Substitutions in a minibinder against a class IV adenylate cyclase

The target is a class IV adenylate cyclase from Bacteroidota.

Target sequence: MKKMAYKDFTIKAIVTDFSRTESLLKDLAVLKGIDHQKDTYFNVSKGKLKLRQGTIENLITHYERIEDDGMEKTIVYQYDANPTRNQIDSLFQNHKIIGTVEKIRRIYFSGIIKIHLDTLPDQRTFIEIEAIDSSDSIQSEELKAQCISMKRKLEISDEYLVKTGYLAAES

Starting binder sequence: KLTLDEQLEQYLKYMASEVAILIVFYENSKKGEGNVTDENLEEQLENQIKQFIEFLKEYIERKKAQ

This is the structural model for those sequences.
């Protein structure tokens, strides 16, 4: 059961040396796959409402990101896995599009750590490190420490840290 | 550096976590906090199994090369 209070922490950074970063990732984590994602964002009064149409992930989610100790945590208001055509049509009928983002996402994992190595059409590259506790069995400080530990192992400098999100006004 | 057997162990942990998250979303949907139907849950579980099979095929080929 995904509760409003499940814990996650995310770090996002600009990647300046893709080859070095991916070499480190291959030593530290397992590649799940390469997801070709088109994300459509819709106008809502709170948070973000997003449709993801990917080769691996397909979802509608309404969520908000909140800053916590230089990281971001996610509050999920709505999550619809593998939405039907009717759900997608309803989304487009009831909301205005505010932007789209296309990217290639390489999805890696190491235990509870999910790592995304993302490339945008303009070739900019980003990395996201997400630590997720889906069972409320890990203290928040330990979950943050695991995220920071992976950041250090991947040689990510604080000067390259950025806020999550790829929409032009908010990325 | 992860050995091949450690990679398999990490994949099993990842699958367990993904299944747990899907079940949480499904239970939330029964409380009106989302929209994961029985059919959606079944489809997502089938996708996880398909991905695991593809991982195992690659793992077996790499194991033979050792």
């Amino acid at each position: 059961m995904k509760k409003m209070a499940y814990k996650d922490f995310t770090i996002k950074a600009i990647v300046t040396d893709f080859s070095r970063t991916e070499s480190l990732l291959k030593d530290l984590a397992v590649l799940k796959g390469i997801d070709h994602q088109k994300d459509t964002y819709f106008n809502v009064s709170k948070g973000k409402l997003k449709l993801r149409q990917g080769t691996i992930e397909n979802l509608i989610t309404h969520y908000e990101r909140i800053e916590d100790d230089g990281m971001e945590k996610t509050i999920v208001y709505q999550y619809d896995a593998n939405p039907t055509r009717n759900q997608i049509d309803s989304l487009f009928q009831n909301h205005k599009i505010i932007g789209t983002v296309e990217k290639i996402r390489r999805i890696y994992f190491s235990g509870i750590i999910k790592i995304h190595l993302d490339t945008l059409p303009d070739q900019r590259t980003f990395i996201e490190i997400e630590a997720i506790d889906s069972s409320d069995s890990i203290q928040s400080e330990e979950l943050k420490a695991q995220c920071i530990s992976m950041k250090r192992k991947l040689e990510i400098s604080d000067e390259y840290l950025v806020k999550t999100g790829y929409l032009a006004a908010e990325s | 550096k992860l050995t091949l057997d450690e990679q398999l162990e990490q994949y099993l942990k990842y699958m367990a976590s993904e299944v747990a998250i899907l079940i949480v979303f499904y239970e939330n949907s029964k409380k009106g906090e989302g929209n994961v139907t029985d059919e959606n849950l079944e489809e997502q579980l089938e996708n996880q199994i398909k991905q695991f099979i593809e991982f195992l095929k690659e793992y077996i080929e790499r194991k033979k090369a050792q």

All structures and binding effects here are computed predictions, and nothing has been measured.

Changing the binder's glutamine 51 to leucine, in helix 2, appears detrimental to predicted binding. Neither the starting binder nor this variant can be placed reliably on the target, so contacts cannot explain the result. The starting design remains the parent sequence, meaning the best design so far, from which each new variant is made.

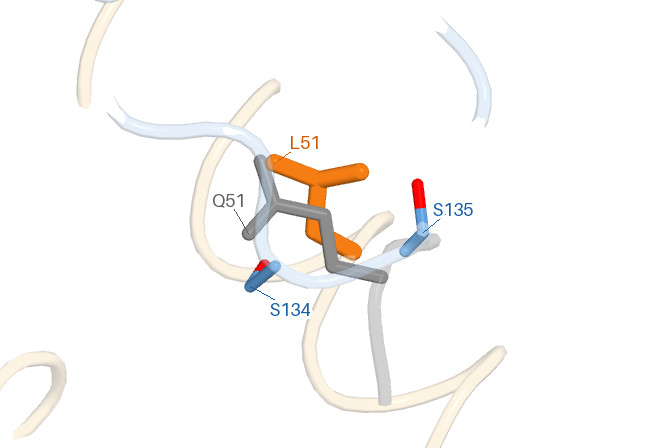
Glutamine 51 to leucine with target Ser134 and Ser135, the old binder overlaid on the new pose; the old side chain is gray, the new one orange and target residues blue. Each close-up shows one of several predicted models, with close polar atoms joined by dashes; some don't hold up in repeat predictions, and the text doesn't count them.

Relative to the parent sequence, glutamate 18 to glutamine gives a poorer predicted binder. It removes a negative charge from helix 1 with little change in size, but the binding mode stays uncertain and no particular contact can be blamed.

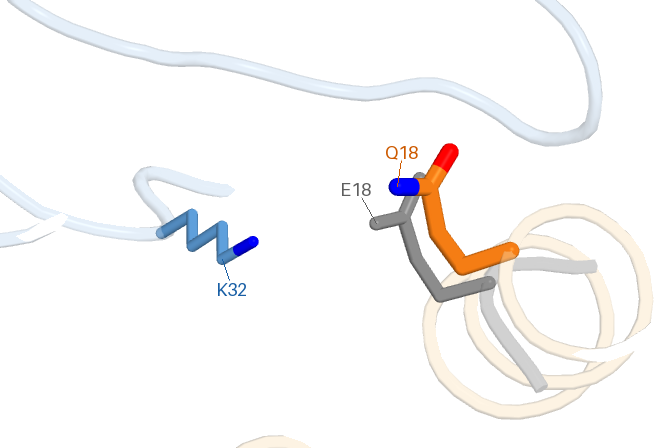
Glutamate 18 to glutamine, shown with target Lys32.

With isoleucine 21 changed to valine, predicted affinity roughly holds. This helix 1 side chain becomes smaller while staying hydrophobic, and the binder still has no well-defined position on the target. The parent sequence is unchanged.

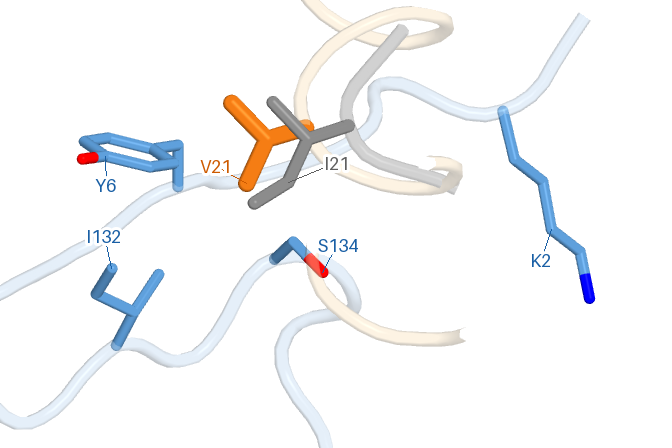
Isoleucine 21 to valine, with target Lys2, Tyr6, Ile132 and Ser134.

Glutamine 51 to isoleucine looks harmful to modelled binding. As with leucine, a branched aliphatic side chain here leaves the complex unresolved, with no dependable contacts to interpret.

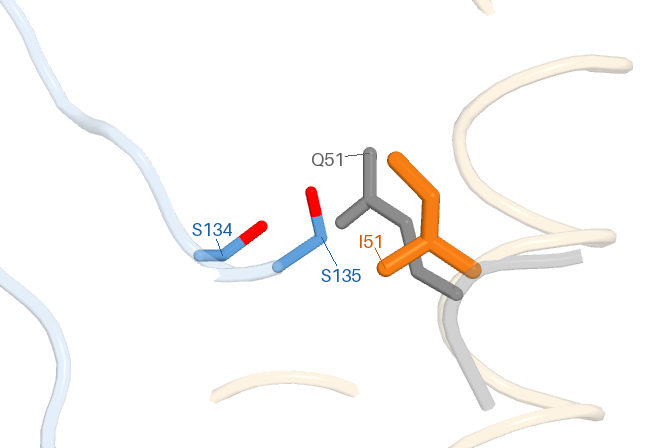
Glutamine 51 to isoleucine with target Ser134 and Ser135, the old binder overlaid on the new pose.

Isoleucine 21 to lysine is predicted to make a better binder than the parent sequence. The binder now takes up a well-defined position, with its Lys21 resting against target Tyr6. Lysine can lay its methylene chain along an aromatic ring while keeping its charged tip in water, which may suit this spot better than the shorter, branched isoleucine or valine. The gain comes despite a nearby positive charge on target Lys114. This variant becomes the parent sequence.

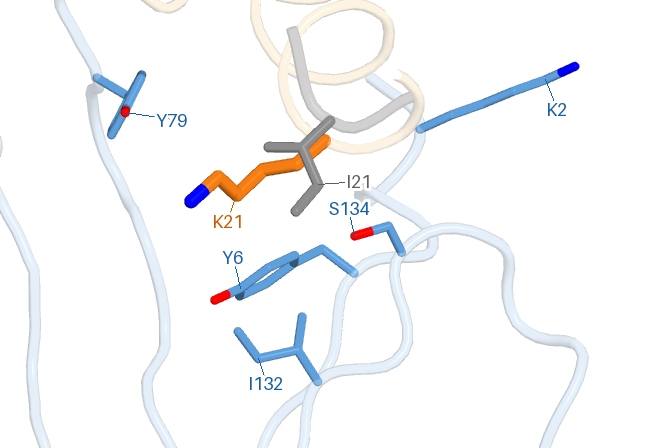
Isoleucine 21 to lysine, with target Lys2, Tyr6, Tyr79, Ile132 and Ser134.

As a result of changing lysine 13 to isoleucine, expected affinity decreases. In the parent sequence this helix 1 lysine lies against target Gly111, whereas the variant has no reliable placement. A flexible chain may fit over the exposed backbone of a glycine more easily than a branched one.

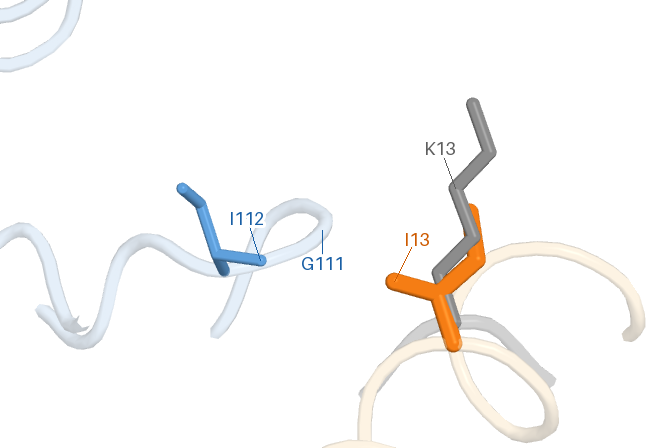
Lysine 13 to isoleucine, with target Gly111 and Ile112.

Valine 24 to phenylalanine appears strongly detrimental to predicted binding. The valine, in helix 1, contacts target Met4, and with phenylalanine the binding mode becomes uncertain. The larger ring may be hard to accommodate as this particular parent sequence sits on the target.

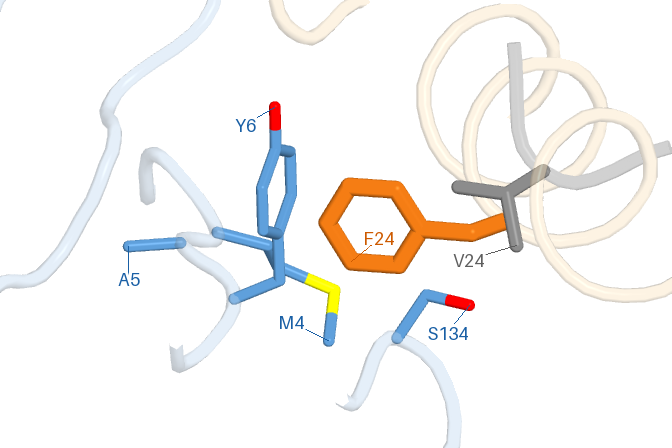
Valine 24 to phenylalanine, with target Met4, Ala5, Tyr6 and Ser134.

Compared with the parent sequence, phenylalanine 25 to threonine makes a much poorer binder in the prediction. The ring reaches from helix 1 to Val76 and Tyr79 on a target strand. Threonine is probably too small and polar to cover that hydrophobic patch, and the variant no longer docks convincingly.

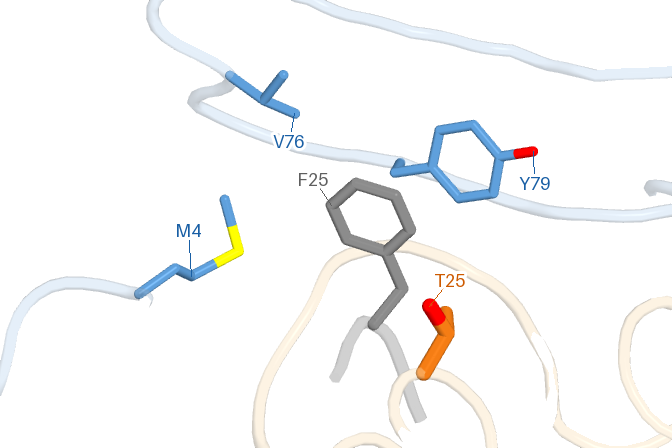
Phenylalanine 25 to threonine, overlaid on the earlier pose with target Met4, Val76 and Tyr79.

When phenylalanine 25 goes to asparagine, computed affinity falls steeply. Again the binder loses its defined position. Two different polar replacements faring so badly suggests that the ring's packing on target Val76 and Tyr79 is an anchor.

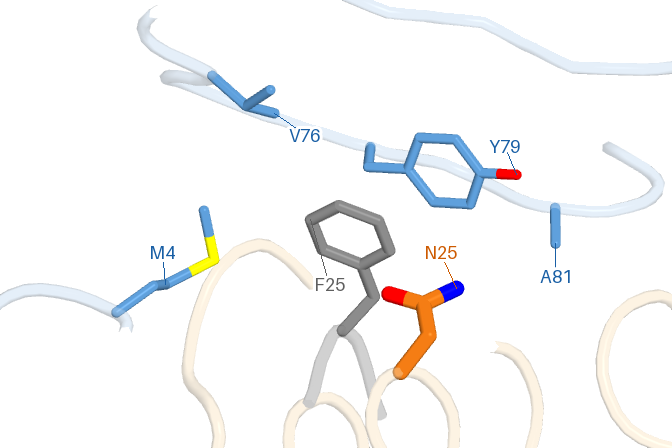
Phenylalanine 25 to asparagine, overlaid on the earlier pose with target Met4, Val76, Tyr79 and Ala81.

Glycine 34 to glutamate appears unfavorable for modelled binding. This glycine, in the loop between the binder's helices, only grazes target Gln78 and Asp80, and the variant cannot be placed with confidence. A carboxylate could be repelled by target Asp80, or the loop may need the backbone freedom of glycine.

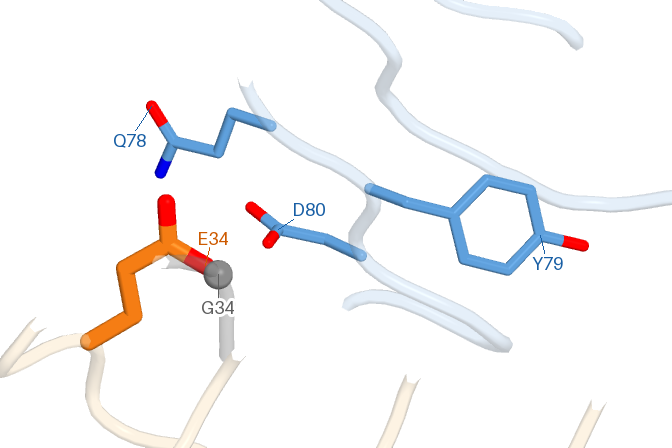
Glycine 34 to glutamate, overlaid on the earlier pose with target Gln78, Tyr79 and Asp80.

Glutamine 10 to glutamate yields a far poorer predicted binder than the parent sequence. The helix 1 glutamine hydrogen bonds to the backbone of target Gly111, while the variant has no settled binding mode. Glutamate has nearly the same shape but cannot donate a hydrogen bond to a backbone carbonyl, so the lost donor or the added charge is the likely cause.

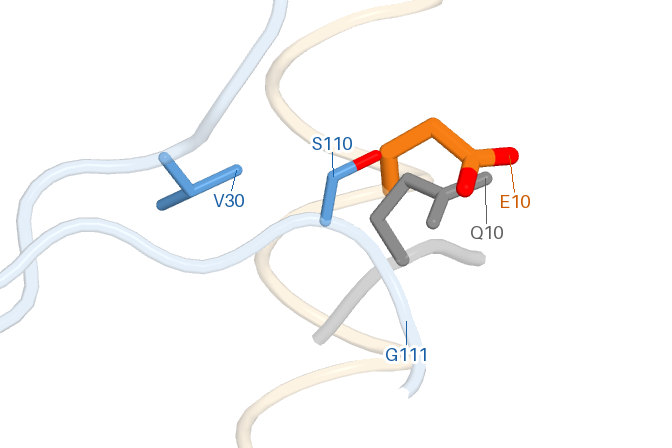
Glutamine 10 to glutamate, overlaid on the earlier pose with target Val30, Ser110 and Gly111.

On changing leucine 2 to asparagine, predicted affinity drops sharply. Near the binder's N terminus, this leucine nestles against target Leu28 and Ala29 and makes a backbone-to-backbone hydrogen bond with target Asp27. The variant's placement is uncertain. Since asparagine could make the same backbone bond, the hydrophobic side chain is probably what is missed.

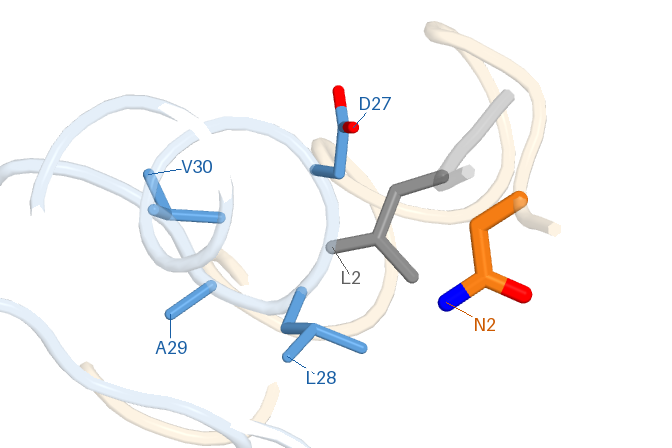
Leucine 2 to asparagine, overlaid on the earlier pose with target Asp27, Leu28, Ala29 and Val30.

Asparagine 40 to tyrosine looks detrimental to computed binding. The asparagine, in helix 2, hydrogen bonds to the backbone of target Asn82. Tyrosine carries its polar group much farther out and presumably cannot reproduce that geometry. No reliable complex emerges, and the parent sequence still carries only the lysine 21 substitution.

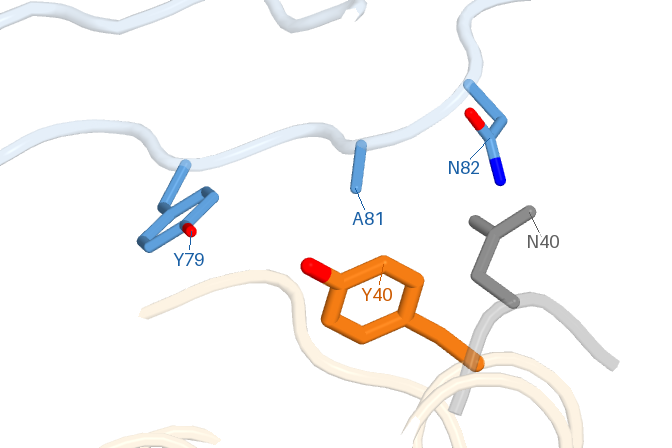
Asparagine 40 to tyrosine, with target Tyr79, Ala81 and Asn82.

Relative to the parent sequence, glutamine 51 to phenylalanine makes a far better predicted binder. Where glutamine only brushes target Lys32, the ring packs against both Lys32 and Ile56 of the target. Elsewhere, binder Gln10 gains packing and a hydrogen bond with target Ser110, and binder Lys21 gains contact with target Tyr79.

A broad, flat ring plausibly bridges the aliphatic part of the target's lysine and the neighboring isoleucine. Leucine and isoleucine at binder position 51 may lack that reach, but they were tried before Lys21 was present, so shape and background cannot be separated. Phe51 joins Lys21 in the parent sequence.

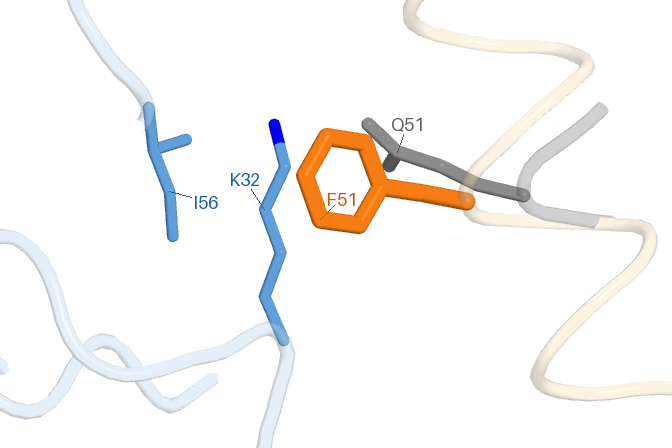
Glutamine 51 to phenylalanine, with target Lys32 and Ile56.

With valine 24 changed to phenylalanine in this new parent sequence, expected affinity stays about the same. The valine now only skims target Ser134, while the ring lies against target Tyr6 and Ser134. Binder Lys21 gains a backbone hydrogen bond to target Ser134, but the hydrogen bonds from binder Gln10 to target Ser110 and from binder Asn35 to target Asp80 disappear, so gains and losses may cancel. The substitution is not kept, although the contrast with its earlier heavy penalty shows how much the surrounding sequence matters.

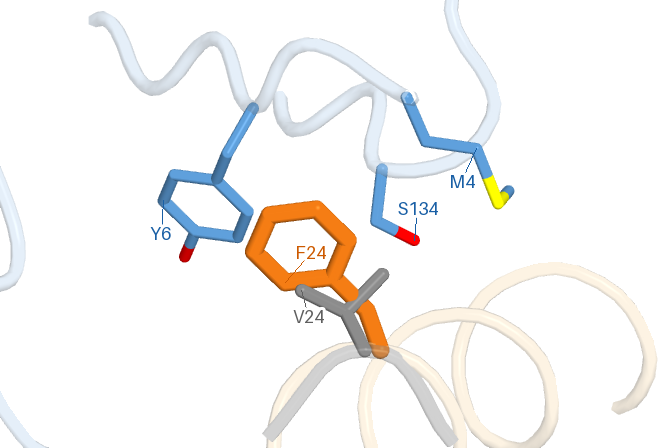
Valine 24 to phenylalanine, with target Met4, Tyr6 and Ser134.

Alanine 20 to asparagine appears to hurt predicted binding. In helix 1, a marginal contact with target Ser134 becomes fuller packing, and binder Val24 and Asn35 gain packing on target Met4 and Asp80, respectively. However, binder Lys21 leaves target Tyr79, binder Asn35 loses its backbone hydrogen bond to target Gln87, and binder Val36 moves from target Asp80 to Tyr79. The rearrangement may cost more than the new packing returns.

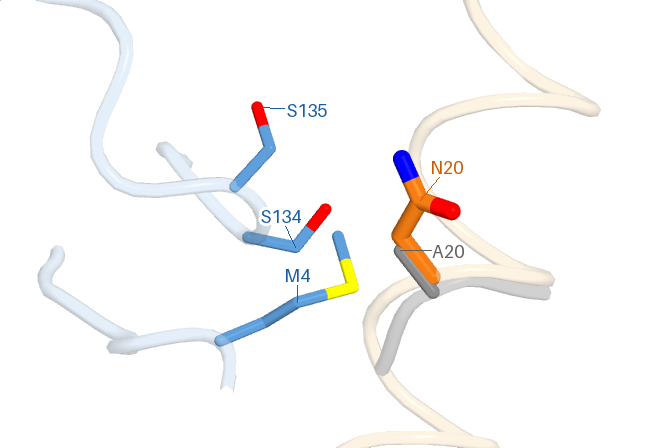
Alanine 20 to asparagine, with target Met4, Ser134 and Ser135.

Serine 17 to asparagine is modelled as a poorer binder than the parent sequence. The helix 1 serine sits at the edge of contact with target Ile112, Ile132 and Ser134. Asparagine packs against that Ile112 and hydrogen bonds to the backbones of target Ile132 and Ser134, with further bonding to Ser134. Binder Ala20 also settles against target Ser134.

These local gains do not explain the outcome. The cost may lie elsewhere, since binder Lys21, Asn35 and Val36 lose the same contacts as in the previous variant, and binder Lys31 approaches the like charge of target Lys3. Extra hydrogen bonds need not pay off, because polar groups must give up water to form them.

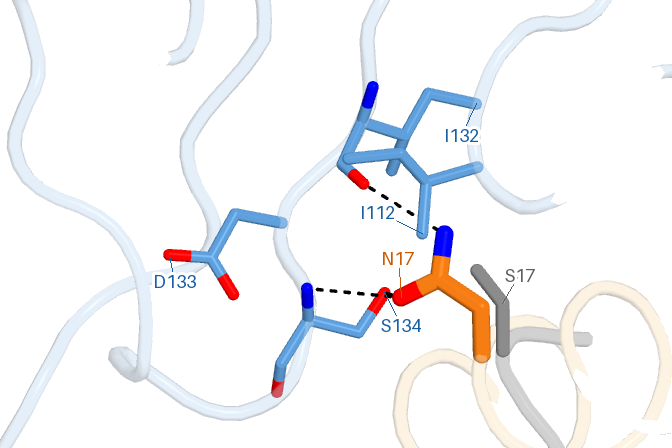
Serine 17 to asparagine, with target Ile112, Ile132, Asp133 and Ser134.

As a result of changing valine 36 to methionine, predicted affinity increases. In the binder's central loop, valine rests against the charged target Asp80, whereas methionine lies on target Tyr79 and uses its backbone to hydrogen bond with Asp80. That seems a better match, with a flexible hydrophobic chain on the ring and a polar partner for the aspartate. Binder Asn40 also gains a hydrogen bond to target Gln87, while binder Lys21 loses contact with target Tyr79 and binder Asn35 gives up a hydrogen bond to target Asp80. The substitution is kept.

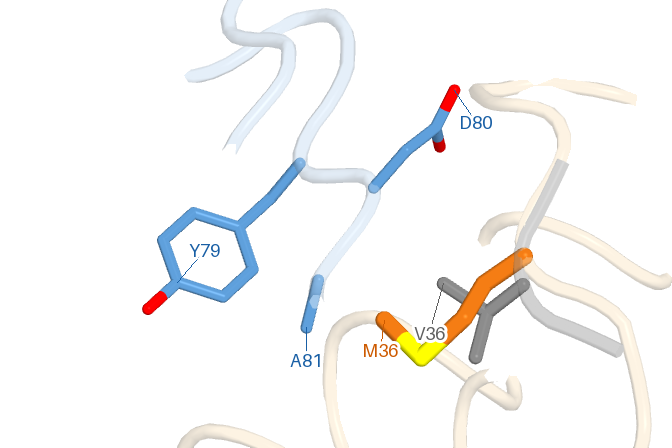
Valine 36 to methionine, with target Tyr79, Asp80 and Ala81.

The best design overall combines isoleucine 21 to lysine, glutamine 51 to phenylalanine and valine 36 to methionine. It is predicted to bind far better than the starting design, with a confidently modelled interface.

Final binder sequence: KLTLDEQLEQYLKYMASEVAKLIVFYENSKKGEGNMTDENLEEQLENQIKFFIEFLKEYIERKKAQ

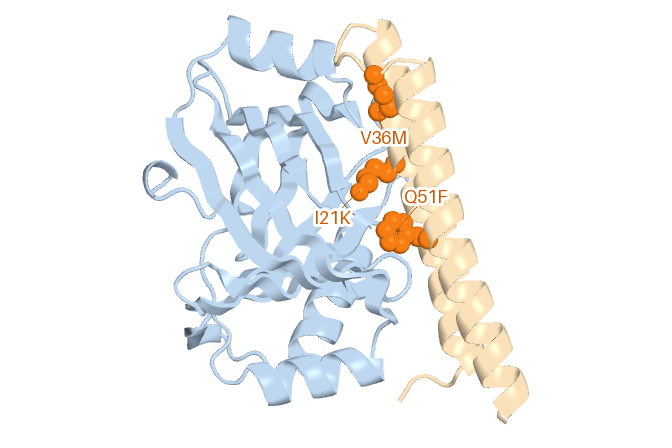
The whole final complex, with the target pale blue, the binder pale orange and side chains that differ from the start as orange spheres.

For this target, the predictions favor hydrophobic anchors spread across the binder: Leu2 on target Leu28 and Ala29, Phe25 on target Tyr6, Val76 and Tyr79, a flexible Met36 on target Tyr79, and an aromatic Phe51 on target Lys32 and Ile56. Binder Tyr11 and Tyr14 also cover target Phe109, and binder Phe55 covers target Val30, though no variant tests them. Among polar residues, the predictions favor long lysines at binder positions 13 and 21, against target Gly111 and Tyr6, and amides at positions 10 and 40 that can hydrogen bond to the target backbone.

They disfavor small polar replacements at binder positions 2 and 25, glutamate at 10 or 34, isoleucine at 13, tyrosine at 40 and, at least in the starting sequence, glutamine at 18 or branched aliphatics at 51. Binder positions 17 and 20, facing the region around target Ser134, fare better left small than changed to asparagine, and a ring at 24 is neutral at best. Added contacts on that side come with losses elsewhere and bring no predicted gain in binding.